# Editing a nanobody against a Streptomyces RelE family toxin

The target, a type II toxin-antitoxin system RelE family toxin from Streptomyces: MASTPRFTTTAQSALHALSPDVLQRYWTEIQSIAADPYGKGRPLRGIEDPYDRVLSFGDGWIRYSVRPLEEPEVLITDLDWYTL

The starting nanobody, numbered sequentially along its chain: QVQLQESGGGLVQAGGSLTLSCAVSGLISRIRNMGWFRQAPGKEREFVAAIAILIGKTYYTDSVKGRFTISRDNAKNTVFLQMNSLKPEDTAVYYCAAFRSPRGVSLSDPEAVSYWGQGTQVTVSS

A model of the two together, with the target as the first chain:
């Protein structure tokens, strides 16, 4: 398990822009990342960089980095979602 | 500034195929999503397909599902629309679209588009 996730300024601004329903969904996914930082999501640029990761869910995603410490540290760096 | 240049349009018989290309240049890092819209004479510009760049997820209007495929070549900053099994109702000017907007954009809403190409004509004859 990782420490409590941290957020870049970009990610904080994105979270503050979410409606309550969407924010609740994003918080759930962020908690799942913190519980299993390497088991959730996928490396964004391939297996050569296992630390810059993305978790996709429905029409949304979360980008995060994992510092490879004894207790991994998660930094949420960006997020987005789409409607059709 | 972002510039979009379409190519690949033309005249094709029903049942035929075309591939449209959209070369993307300029401040590309600001673009989160790309898409294709089309406009037939006397009609409003309508959504055809979109791709969410970061995750590669694709979206299609119902009338083109299974026939059209949107794809992207990261190395060349080019977006493609492969159009198969073309029908006369596919006849339109096809526009490449780029979305730079804040998060949560509606991919099917032309007013959410930040940059348009000049358009390329596709004509499908019976």
């Amino acid at each position: 398990m990782a420490s409590t996730p941290r957020f870049t300024t970009t990610a904080q601004s994105a979270l503050h822009a979410l409606s309550p329903d969407v924010l609740q969904r994003y918080w759930t996914e962020i908690q799942s990342i913190a519980a299993d930082p390497y088991g959730k999501g996928r490396p964004l640029r391939g297996i050569e960089d296992p630390y810059d990761r993305v978790l996709s869910f429905g029409d949304g995603w979360i980008r995060y980095s994992v510092r490879p410490l004894e207790e991994p540290e998660v930094l949420i760096t960006d997020l987005d979602w789409y409607t059709l | 500034q972002v510039q979009l240049q379409e190519s690949g349009g033309g005249l094709v018989q029903a049942g035929g195929s075309l591939t449209l290309s959209c070369a993307v240049s300029g401040l590309i890092s600001r673009i989160r999503n790309m898409g294709w819209f089309r406009q037939a004479p006397g009609k409003e510009r309508e959504f055809v397909a979109a791709i969410a760049i970061l995750i590669g997820k694709t979206y299609y209007t119902d009338s083109v599902k299974g026939r059209f495929t949107i794809s992207r070549d990261n190395a060349k900053n080019t977006v493609f629309l492969q159009m198969n099994s073309l029908k006369p109702e596919d006849t339109a000017v096809y526009y490449c679209a780029a979305f730079r907007s804040p998060r949560g954009v509606s991919l099917s809403d032309p007013e959410a588009v930040s940059y348009w190409g000049q358009g390329t004509q596709v004509t499908v004859s019976s």

Every structure and effect on binding here is a computational prediction, not a measurement.

## Round 1: p.Arg32Phe/p.Leu54Thr/p.Arg103Thr/p.Gly104Asp

What happens when all three CDR loops change at once?

Prediction: The edits sharply destabilize the complex, leaving no reliable pose. Originally, the binder's Arg32 forms salt bridges with target Asp78 and Asp80, and its Arg103 with Asp78. Removing both arginines and adding an acid plausibly suits this acidic patch poorly.

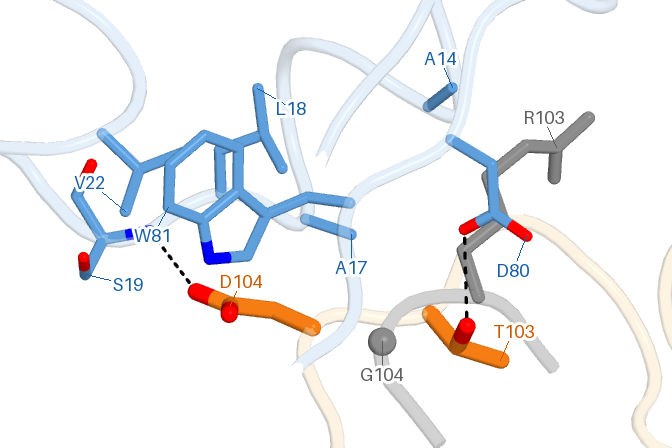
p.Arg103Thr and p.Gly104Asp near target Ala14, Asp80 and Trp81, with old side chains gray, new ones orange and target residues blue. Each close-up shows one of several predicted models, with close polar atoms joined by dashes; some don't hold up in repeat predictions, and the text doesn't count them.

## Round 2: p.Arg103Ser/p.Ser108Glu

How do serine and glutamate fare in CDR3?

Prediction: Binding weakens greatly. The binder's Ser103 hydrogen-bonds to target Asp80 but lacks the arginine's salt bridge and its packing against target Ala14 and Trp81. Glu108 rests on target Leu84 as the serine did, so shrinking position 103 seems the likelier cause.

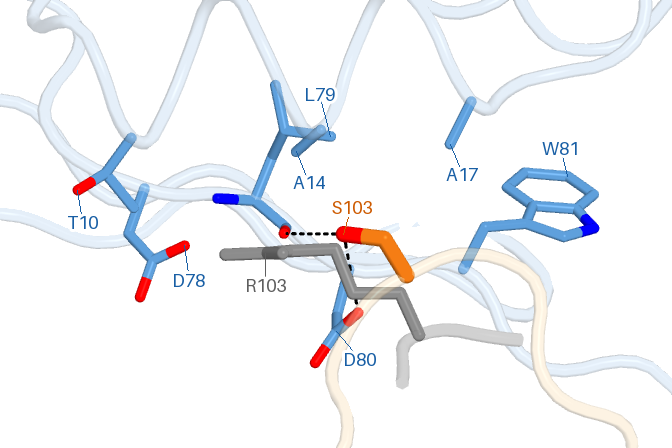
p.Arg103Ser beside target Ala14, Asp78, Asp80 and Trp81.

## Round 3: p.Ile55Leu/p.Tyr59Met

What do two hydrophobic substitutions do in CDR2?

Prediction: They destabilize the complex. The binder's Leu55 keeps target Trp61 and adds Val54. Met59 still touches target Leu84, but without tyrosine's hydroxyl it drops the hydrogen bond to target Asp59, which may outweigh the added packing.

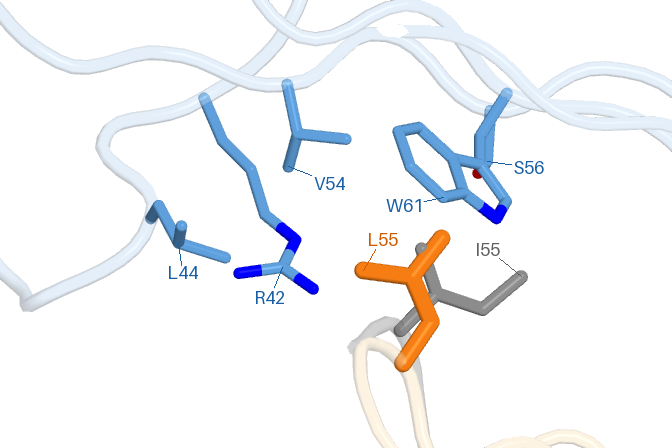
p.Ile55Leu beside target Val54, Ser56 and Trp61.

## Round 4: p.Leu54His/p.Ile55Asn/p.Lys57Leu/p.Val105Leu

What if polar and nonpolar character is redistributed?

Prediction: Binding is far weaker, and no trustworthy pose emerges. The binder's Leu54 and Ile55 normally cover target Trp61, a job polar replacements probably do badly. Leu57 also cannot reproduce the lysine's salt bridge with target Asp59.

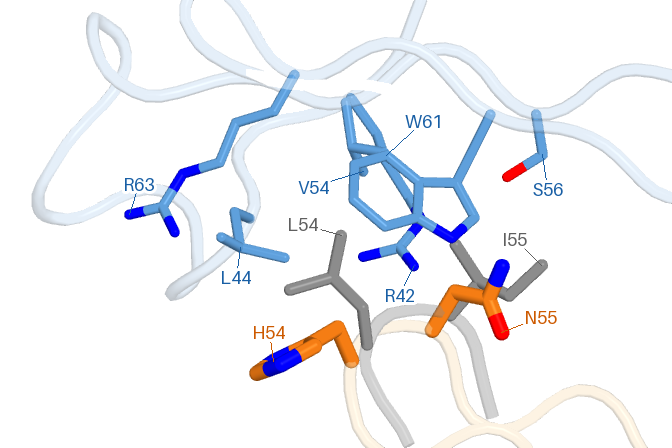
p.Ile55Asn and p.Leu54His, laid onto the earlier design's pose, near target Leu44, Val54 and Trp61.

## Round 5: p.Leu54Tyr/p.Tyr59Trp/p.Ser106Asp

How do larger aromatics and an acid fare?

Prediction: Together they weaken binding. The binder's Tyr54 retains target Leu44 and Trp61 and adds a hydrogen bond to Arg63. However, Trp59 gives up target Asp59, and the binder's Arg32 loses its salt bridge to target Asp80. Asp106 stays peripheral.

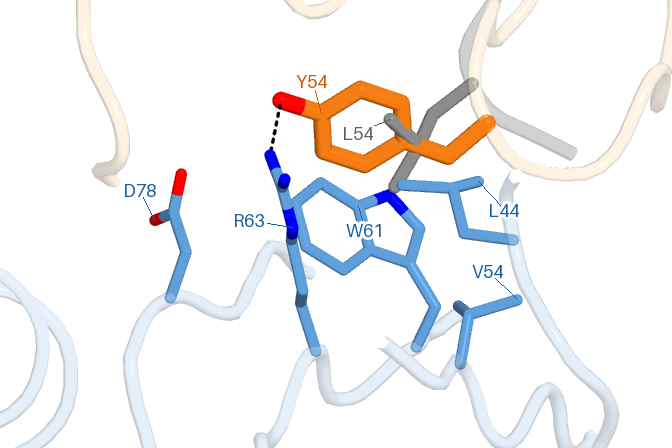
p.Leu54Tyr among target Leu44, Trp61 and Arg63.

## Round 6: p.Asn33His/p.Arg103Tyr/p.Ala112Glu/p.Ser114Asp

What comes of two new rings and two new acids?

Prediction: The complex is strongly destabilized. The binder's Tyr103 trades the arginine's salt bridge for packing that extends to target Ala17. His33 only grazes target Tyr82, which the asparagine sat against, and the binder's Lys57 and Tyr59 lose their bonds to target Asp59. Neither acid makes lasting contact.

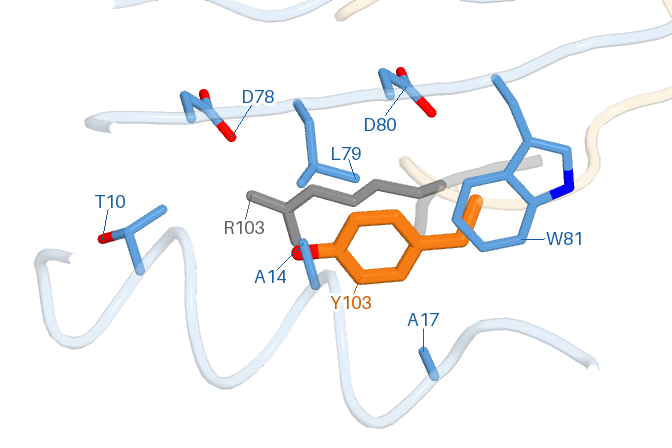
p.Arg103Tyr near target Ala14, Ala17 and Trp81.

## Round 7: p.Pro102Arg/p.Arg103Tyr/p.Val105Thr

How does tyrosine at 103 fare in different company?

Prediction: This combination stabilizes the complex and becomes the current lead. The binder's Tyr103 lies against target Ala14, Ala17 and Trp81, a nonpolar surface suited to a ring. Arg102 comes near target Asp78 and Asp80, where the proline had no stable contact, perhaps replacing the lost charge. Thr105 preserves backbone pairing with target Thr83. Tyrosine alone evidently does not explain round 6.

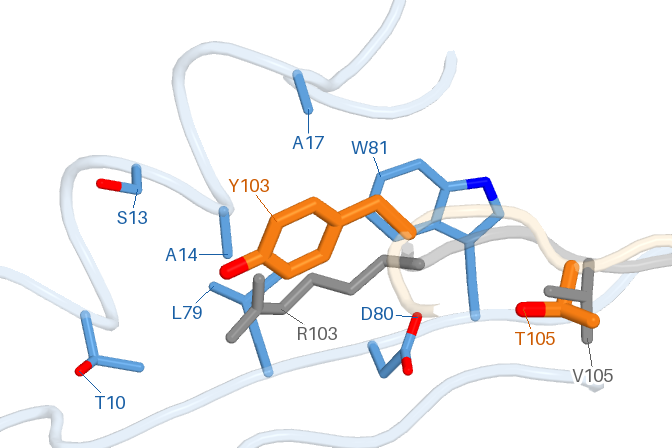
p.Arg103Tyr and p.Val105Thr near target Ala14, Ala17, Asp80 and Trp81.

## Round 8: p.Ile55Pro/p.Tyr103Trp/p.Leu107Tyr

What follows from a proline and two bulkier residues?

Prediction: Binding weakens markedly. The binder's Trp103 exchanges target Ala17 for Ser13, Pro55 keeps target Trp61 but leaves Ser56, and Tyr107 adds target Leu84. The binder's Asn33 loses a hydrogen bond to target Tyr82. These modest shifts do not readily explain so large a drop.

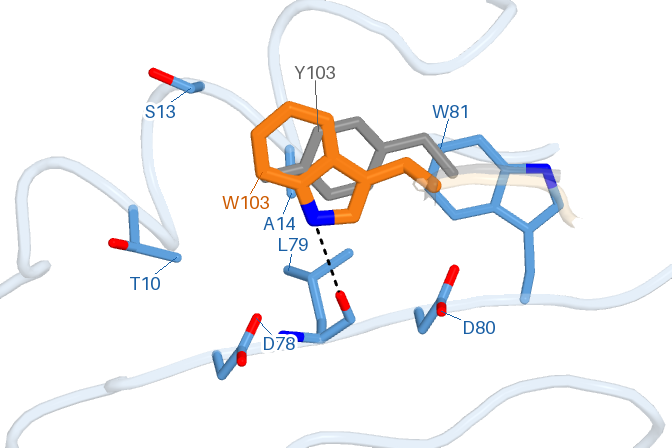
p.Tyr103Trp beside target Ser13, Ala14, Asp80 and Trp81.

## Round 9: p.Arg32Thr/p.Ile55Val/p.Ser108Ile

What is the effect of three beta-branched replacements?

Prediction: The set destabilizes the complex. The binder's Val55 and Ile108 maintain contact with target Trp61 and Leu84, respectively. Short, neutral Thr32 loses the arginine's packing on target Trp61 and its salt bridges to Asp78 and Asp80, making it the main suspect.

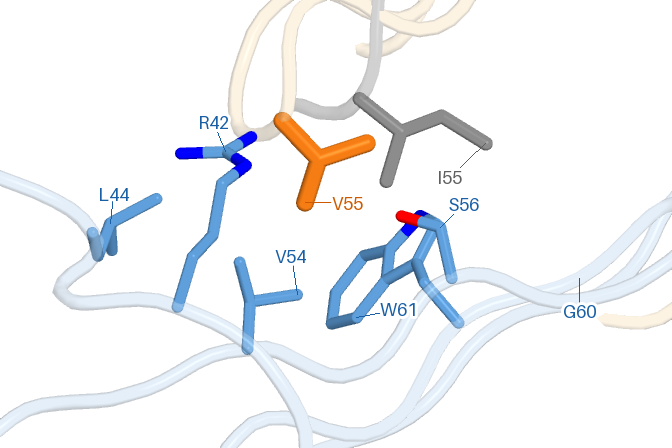
p.Ile55Val beside target Val54, Ser56 and Trp61.

## Round 10: p.Arg102His/p.Gly104Val/p.Thr105Tyr/p.Leu107Ser

What does a broad rewrite of CDR3 do?

Prediction: It weakens binding substantially. The binder's Val104 gains packing on target Leu18 and Trp81, and Tyr105 keeps its backbone pairing. But Ser107 no longer covers target Tyr82 as leucine did, and His102 offers less positive charge, so either may contribute.

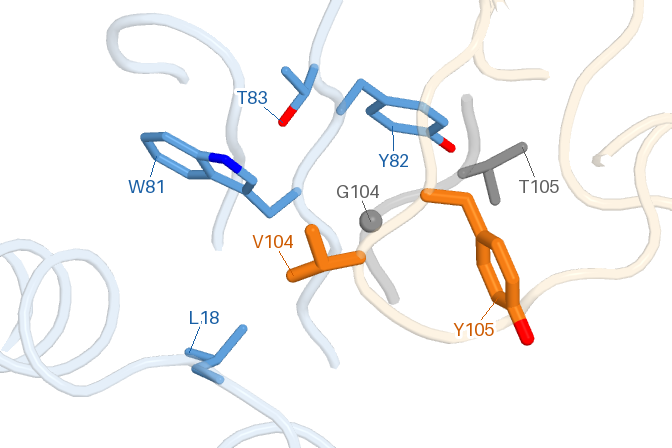
p.Thr105Tyr and p.Gly104Val near target Leu18, Trp81, Tyr82 and Thr83.

## Round 11: p.Arg102Asn/p.Ser108Gly

How does the complex respond to two smaller residues?

Prediction: It becomes less stable. The binder's Gly108 lacks the side chain that rested on target Leu84. Asn102 removes a positive charge near the target's acids, and neighboring Tyr103 loses its backbone hydrogen bond to target Asp80.

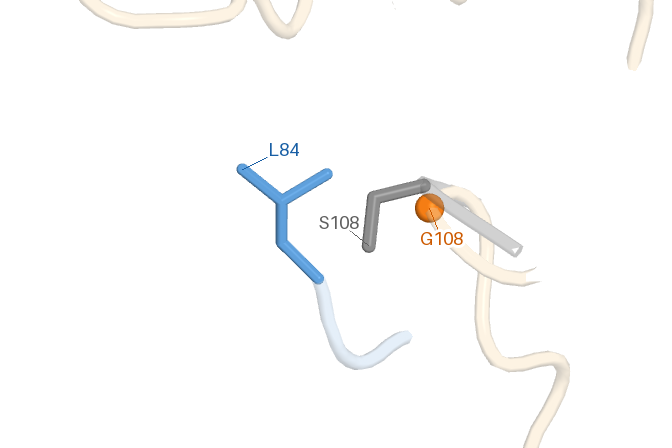
p.Ser108Gly beside target Leu84.

## Round 12: p.Gly104Asp/p.Ser106Thr

What do aspartate and threonine bring to CDR3?

Prediction: The pair weakens binding. The binder's Asp104 gains a backbone hydrogen bond to target Asp80, and Thr106 bonds to target Thr83. Yet the binder's Tyr103 loses target Asp80 and Trp81. An acid may fit poorly beside this partly nonpolar, partly acidic surface.

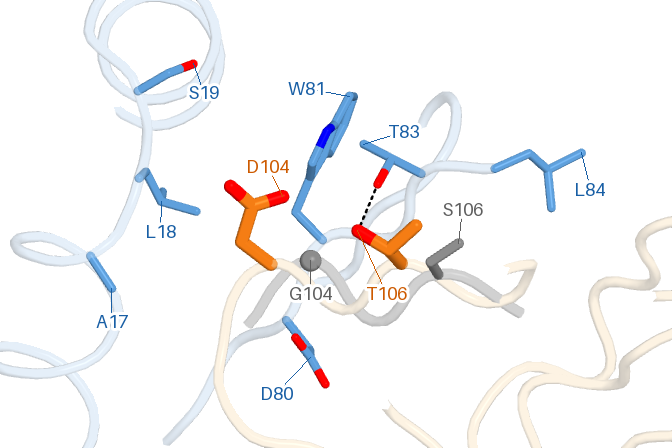
p.Gly104Asp and p.Ser106Thr near target Asp80, Trp81 and Thr83.

## Round 13: p.Arg102His/p.Tyr103Ile/p.Ser106Tyr

What if the tyrosine moves from 103 to 106?

Prediction: A large destabilization follows. The binder's Ile103 holds target Ala14 and Ala17 but loses Trp81 and the backbone bond to Asp80, suggesting it fills the site less well. His102 only brushes target Asp80, and Tyr106's new packing on target Thr83 does not compensate.

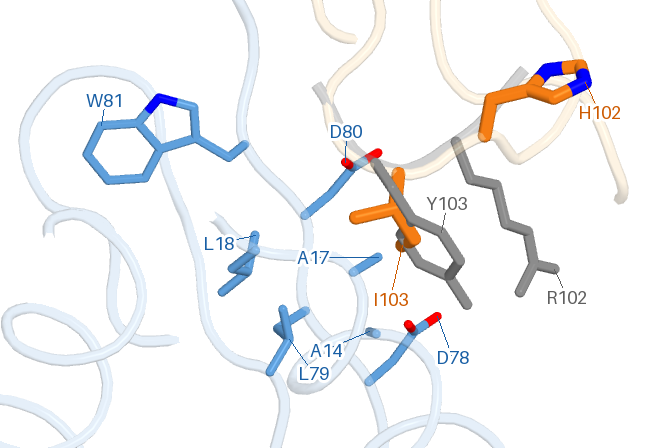
p.Tyr103Ile and p.Arg102His near target Ala14, Ala17, Asp80 and Trp81.

## Round 14: p.Arg30Ser/p.Ala52Val/p.Arg100Glu/p.Ser106Asn

What happens when two arginines go and two small residues grow?

Prediction: Binding strengthens, making this the current lead. The binder's Val52 puts more nonpolar surface against target Tyr82 than alanine did, and Asn106 settles against target Leu84, which the serine only skimmed. Positions 30 and 100 remain outside the interface. The binder's Lys57 loses its salt bridge to target Asp59, so that bond appears dispensable.

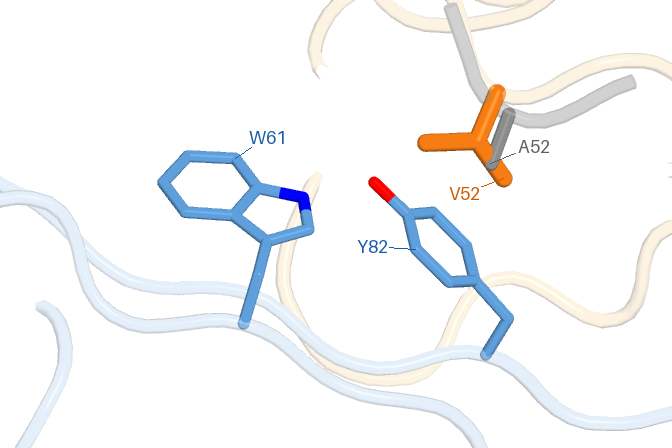
p.Ala52Val beside target Trp61 and Tyr82.

## Round 15: p.Leu54Ile/p.Gly104Val

How do isoleucine and valine fare as a pair?

Prediction: They stabilize the complex and are carried into the current lead. The binder's Ile54 keeps target Leu44 and Trp61 and adds a backbone hydrogen bond to Arg42. Val104 packs against target Ala17 and Trp81, which glycine could not do, while Tyr103 takes up a backbone bond to Trp81. The same valine appeared in round 10, so its context seems to matter.

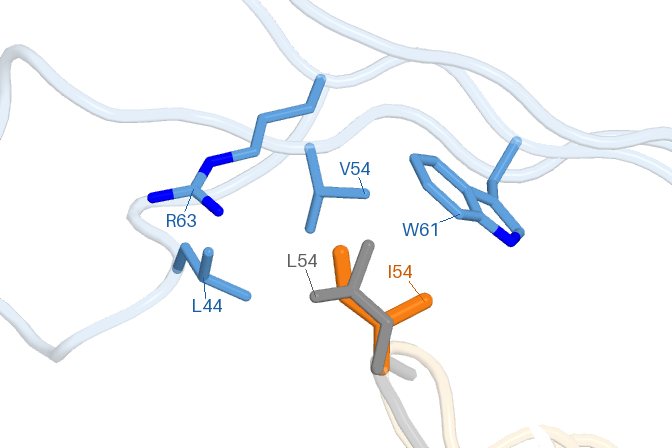
p.Leu54Ile among target Leu44, Val54, Trp61 and Arg63.

## Round 16: p.Val52Ile/p.Arg102Tyr/p.Thr105Asn/p.Ser108Gly

What do these four edits do across CDR2 and CDR3?

Prediction: They weaken binding severely. The binder's Ile52 stays on target Tyr82, and Asn105 adds hydrogen bonds. However, Tyr102 forfeits the salt bridge arginine now makes with target Asp78, Gly108 loosens from target Leu84, and the binder's Tyr103 and Val104 lose contacts with target Trp81.

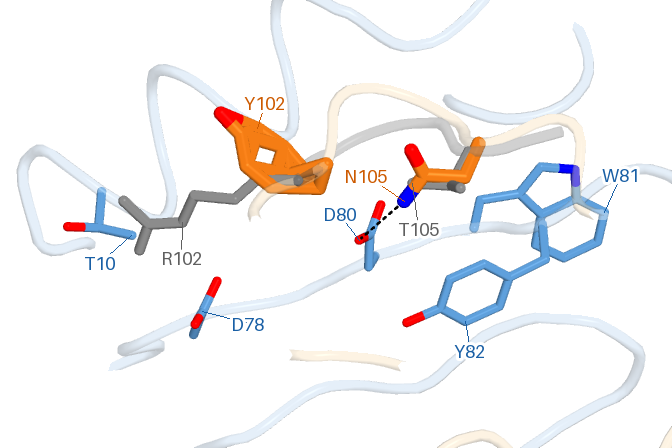
p.Thr105Asn and p.Arg102Tyr near target Asp78, Asp80, Trp81 and Tyr82.

## Round 17: p.Ile55Val/p.Arg102Pro/p.Thr105Val/p.Asn106Ser

What if three starting residues return, with valine at 55?

Prediction: Binding is about the same, and the current lead stays. The binder's Val55 keeps target Ser56 and Trp61 while adding Val54, and Val105 reproduces threonine's contacts. Pro102 drops the salt bridge to target Asp78 without evident net cost.

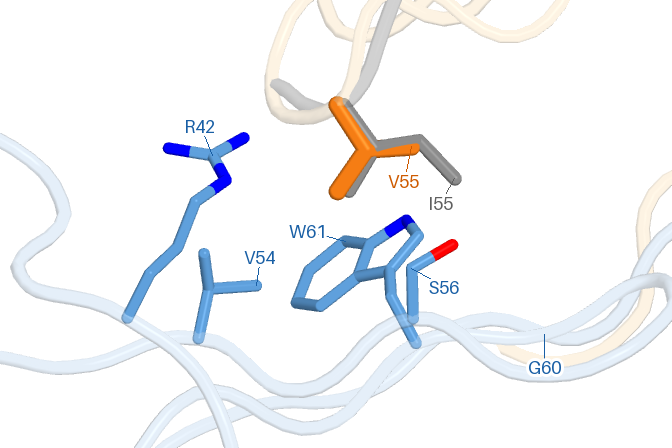
p.Ile55Val near target Val54, Ser56 and Trp61.

## Round 18: p.Arg102Gly/p.Thr105Val

How does glycine at 102 fare alongside valine at 105?

Prediction: Stability is essentially unchanged, so neither edit is kept. The binder's Val105 still pairs with the backbone of target Trp81 and Thr83. Gly102 loses target Asp78, again suggesting that this salt bridge is optional here, and that earlier setbacks involving 102 may owe much to accompanying edits.

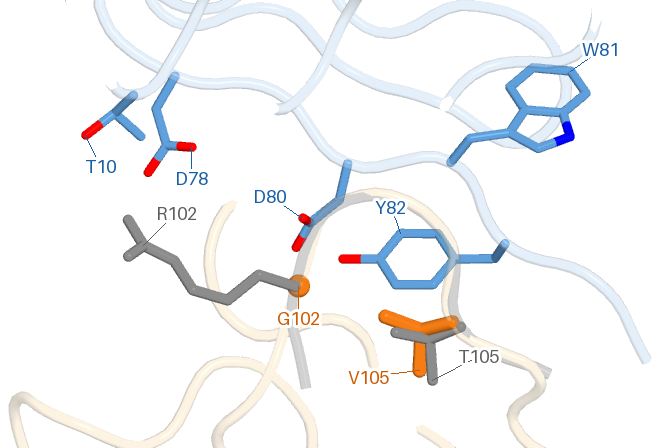
p.Thr105Val and p.Arg102Gly near target Asp78, Asp80, Trp81 and Tyr82.

## Round 19: p.Val52Met/p.Lys57Leu/p.Tyr59Asp

What does a more negative CDR2 do?

Prediction: It greatly destabilizes the complex. The binder's new Asp59 sits close to the target's own Asp59, replacing tyrosine's hydrogen bond with likely repulsion. Leu57 removes a nearby positive charge, while Met52 remains against target Tyr82.

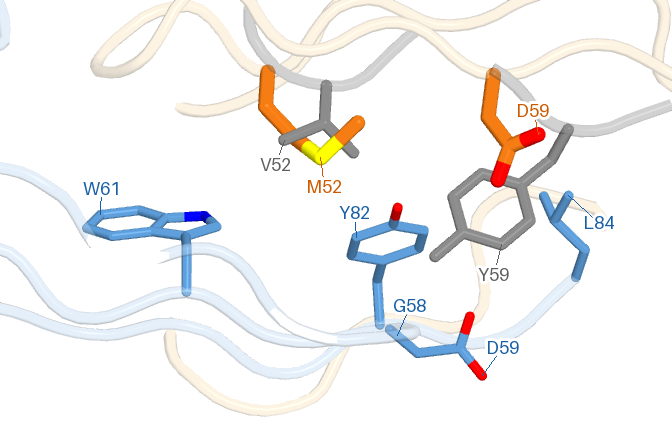
p.Tyr59Asp and p.Val52Met near target Asp59, Tyr82 and Leu84.

## What this target wants from a binder

The best design combines rounds 7, 14 and 15 and is predicted to bind far more strongly than the start: QVQLQESGGGLVQAGGSLTLSCAVSGLISSIRNMGWFRQAPGKEREFVAAIVIIIGKTYYTDSVKGRFTISRDNAKNTVFLQMNSLKPEDTAVYYCAAFESRYVTNLSDPEAVSYWGQGTQVTVSS

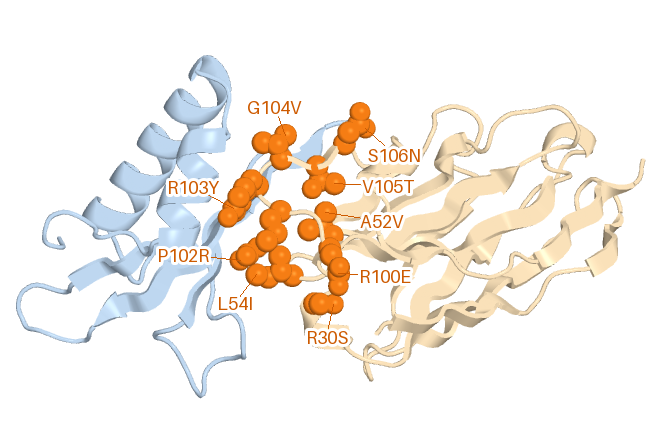
The whole final complex, with the target pale blue, the binder pale orange and side chains that differ from the start as orange spheres.

In CDR3, the predictions favor tyrosine at 103 against target Ser13, Ala14 and Ala17, and valine at 104 against target Ala17 and Trp81. Threonine or valine at 105 pairs with the target strand at Trp81 and Thr83. Leu107 covers target Tyr82, while Ser108 and framework Phe47 meet target Leu84. Position 102 is more forgiving.

In CDR1, they favor Arg32 facing target Asp78 and Asp80, and Asn33 on target Tyr82. In CDR2, they favor branched hydrophobic residues at 52, 54 and 55 over target Tyr82, Leu44 and Trp61, with Tyr59 hydrogen-bonding to target Asp59.

The predictions disfavor acids at binder positions 59 and 104, small polar residues at 32 and 103, polar replacements at 54 and 55, and glycine at 108. Every edit was tested in combination, so these preferences are inferences from patterns across rounds.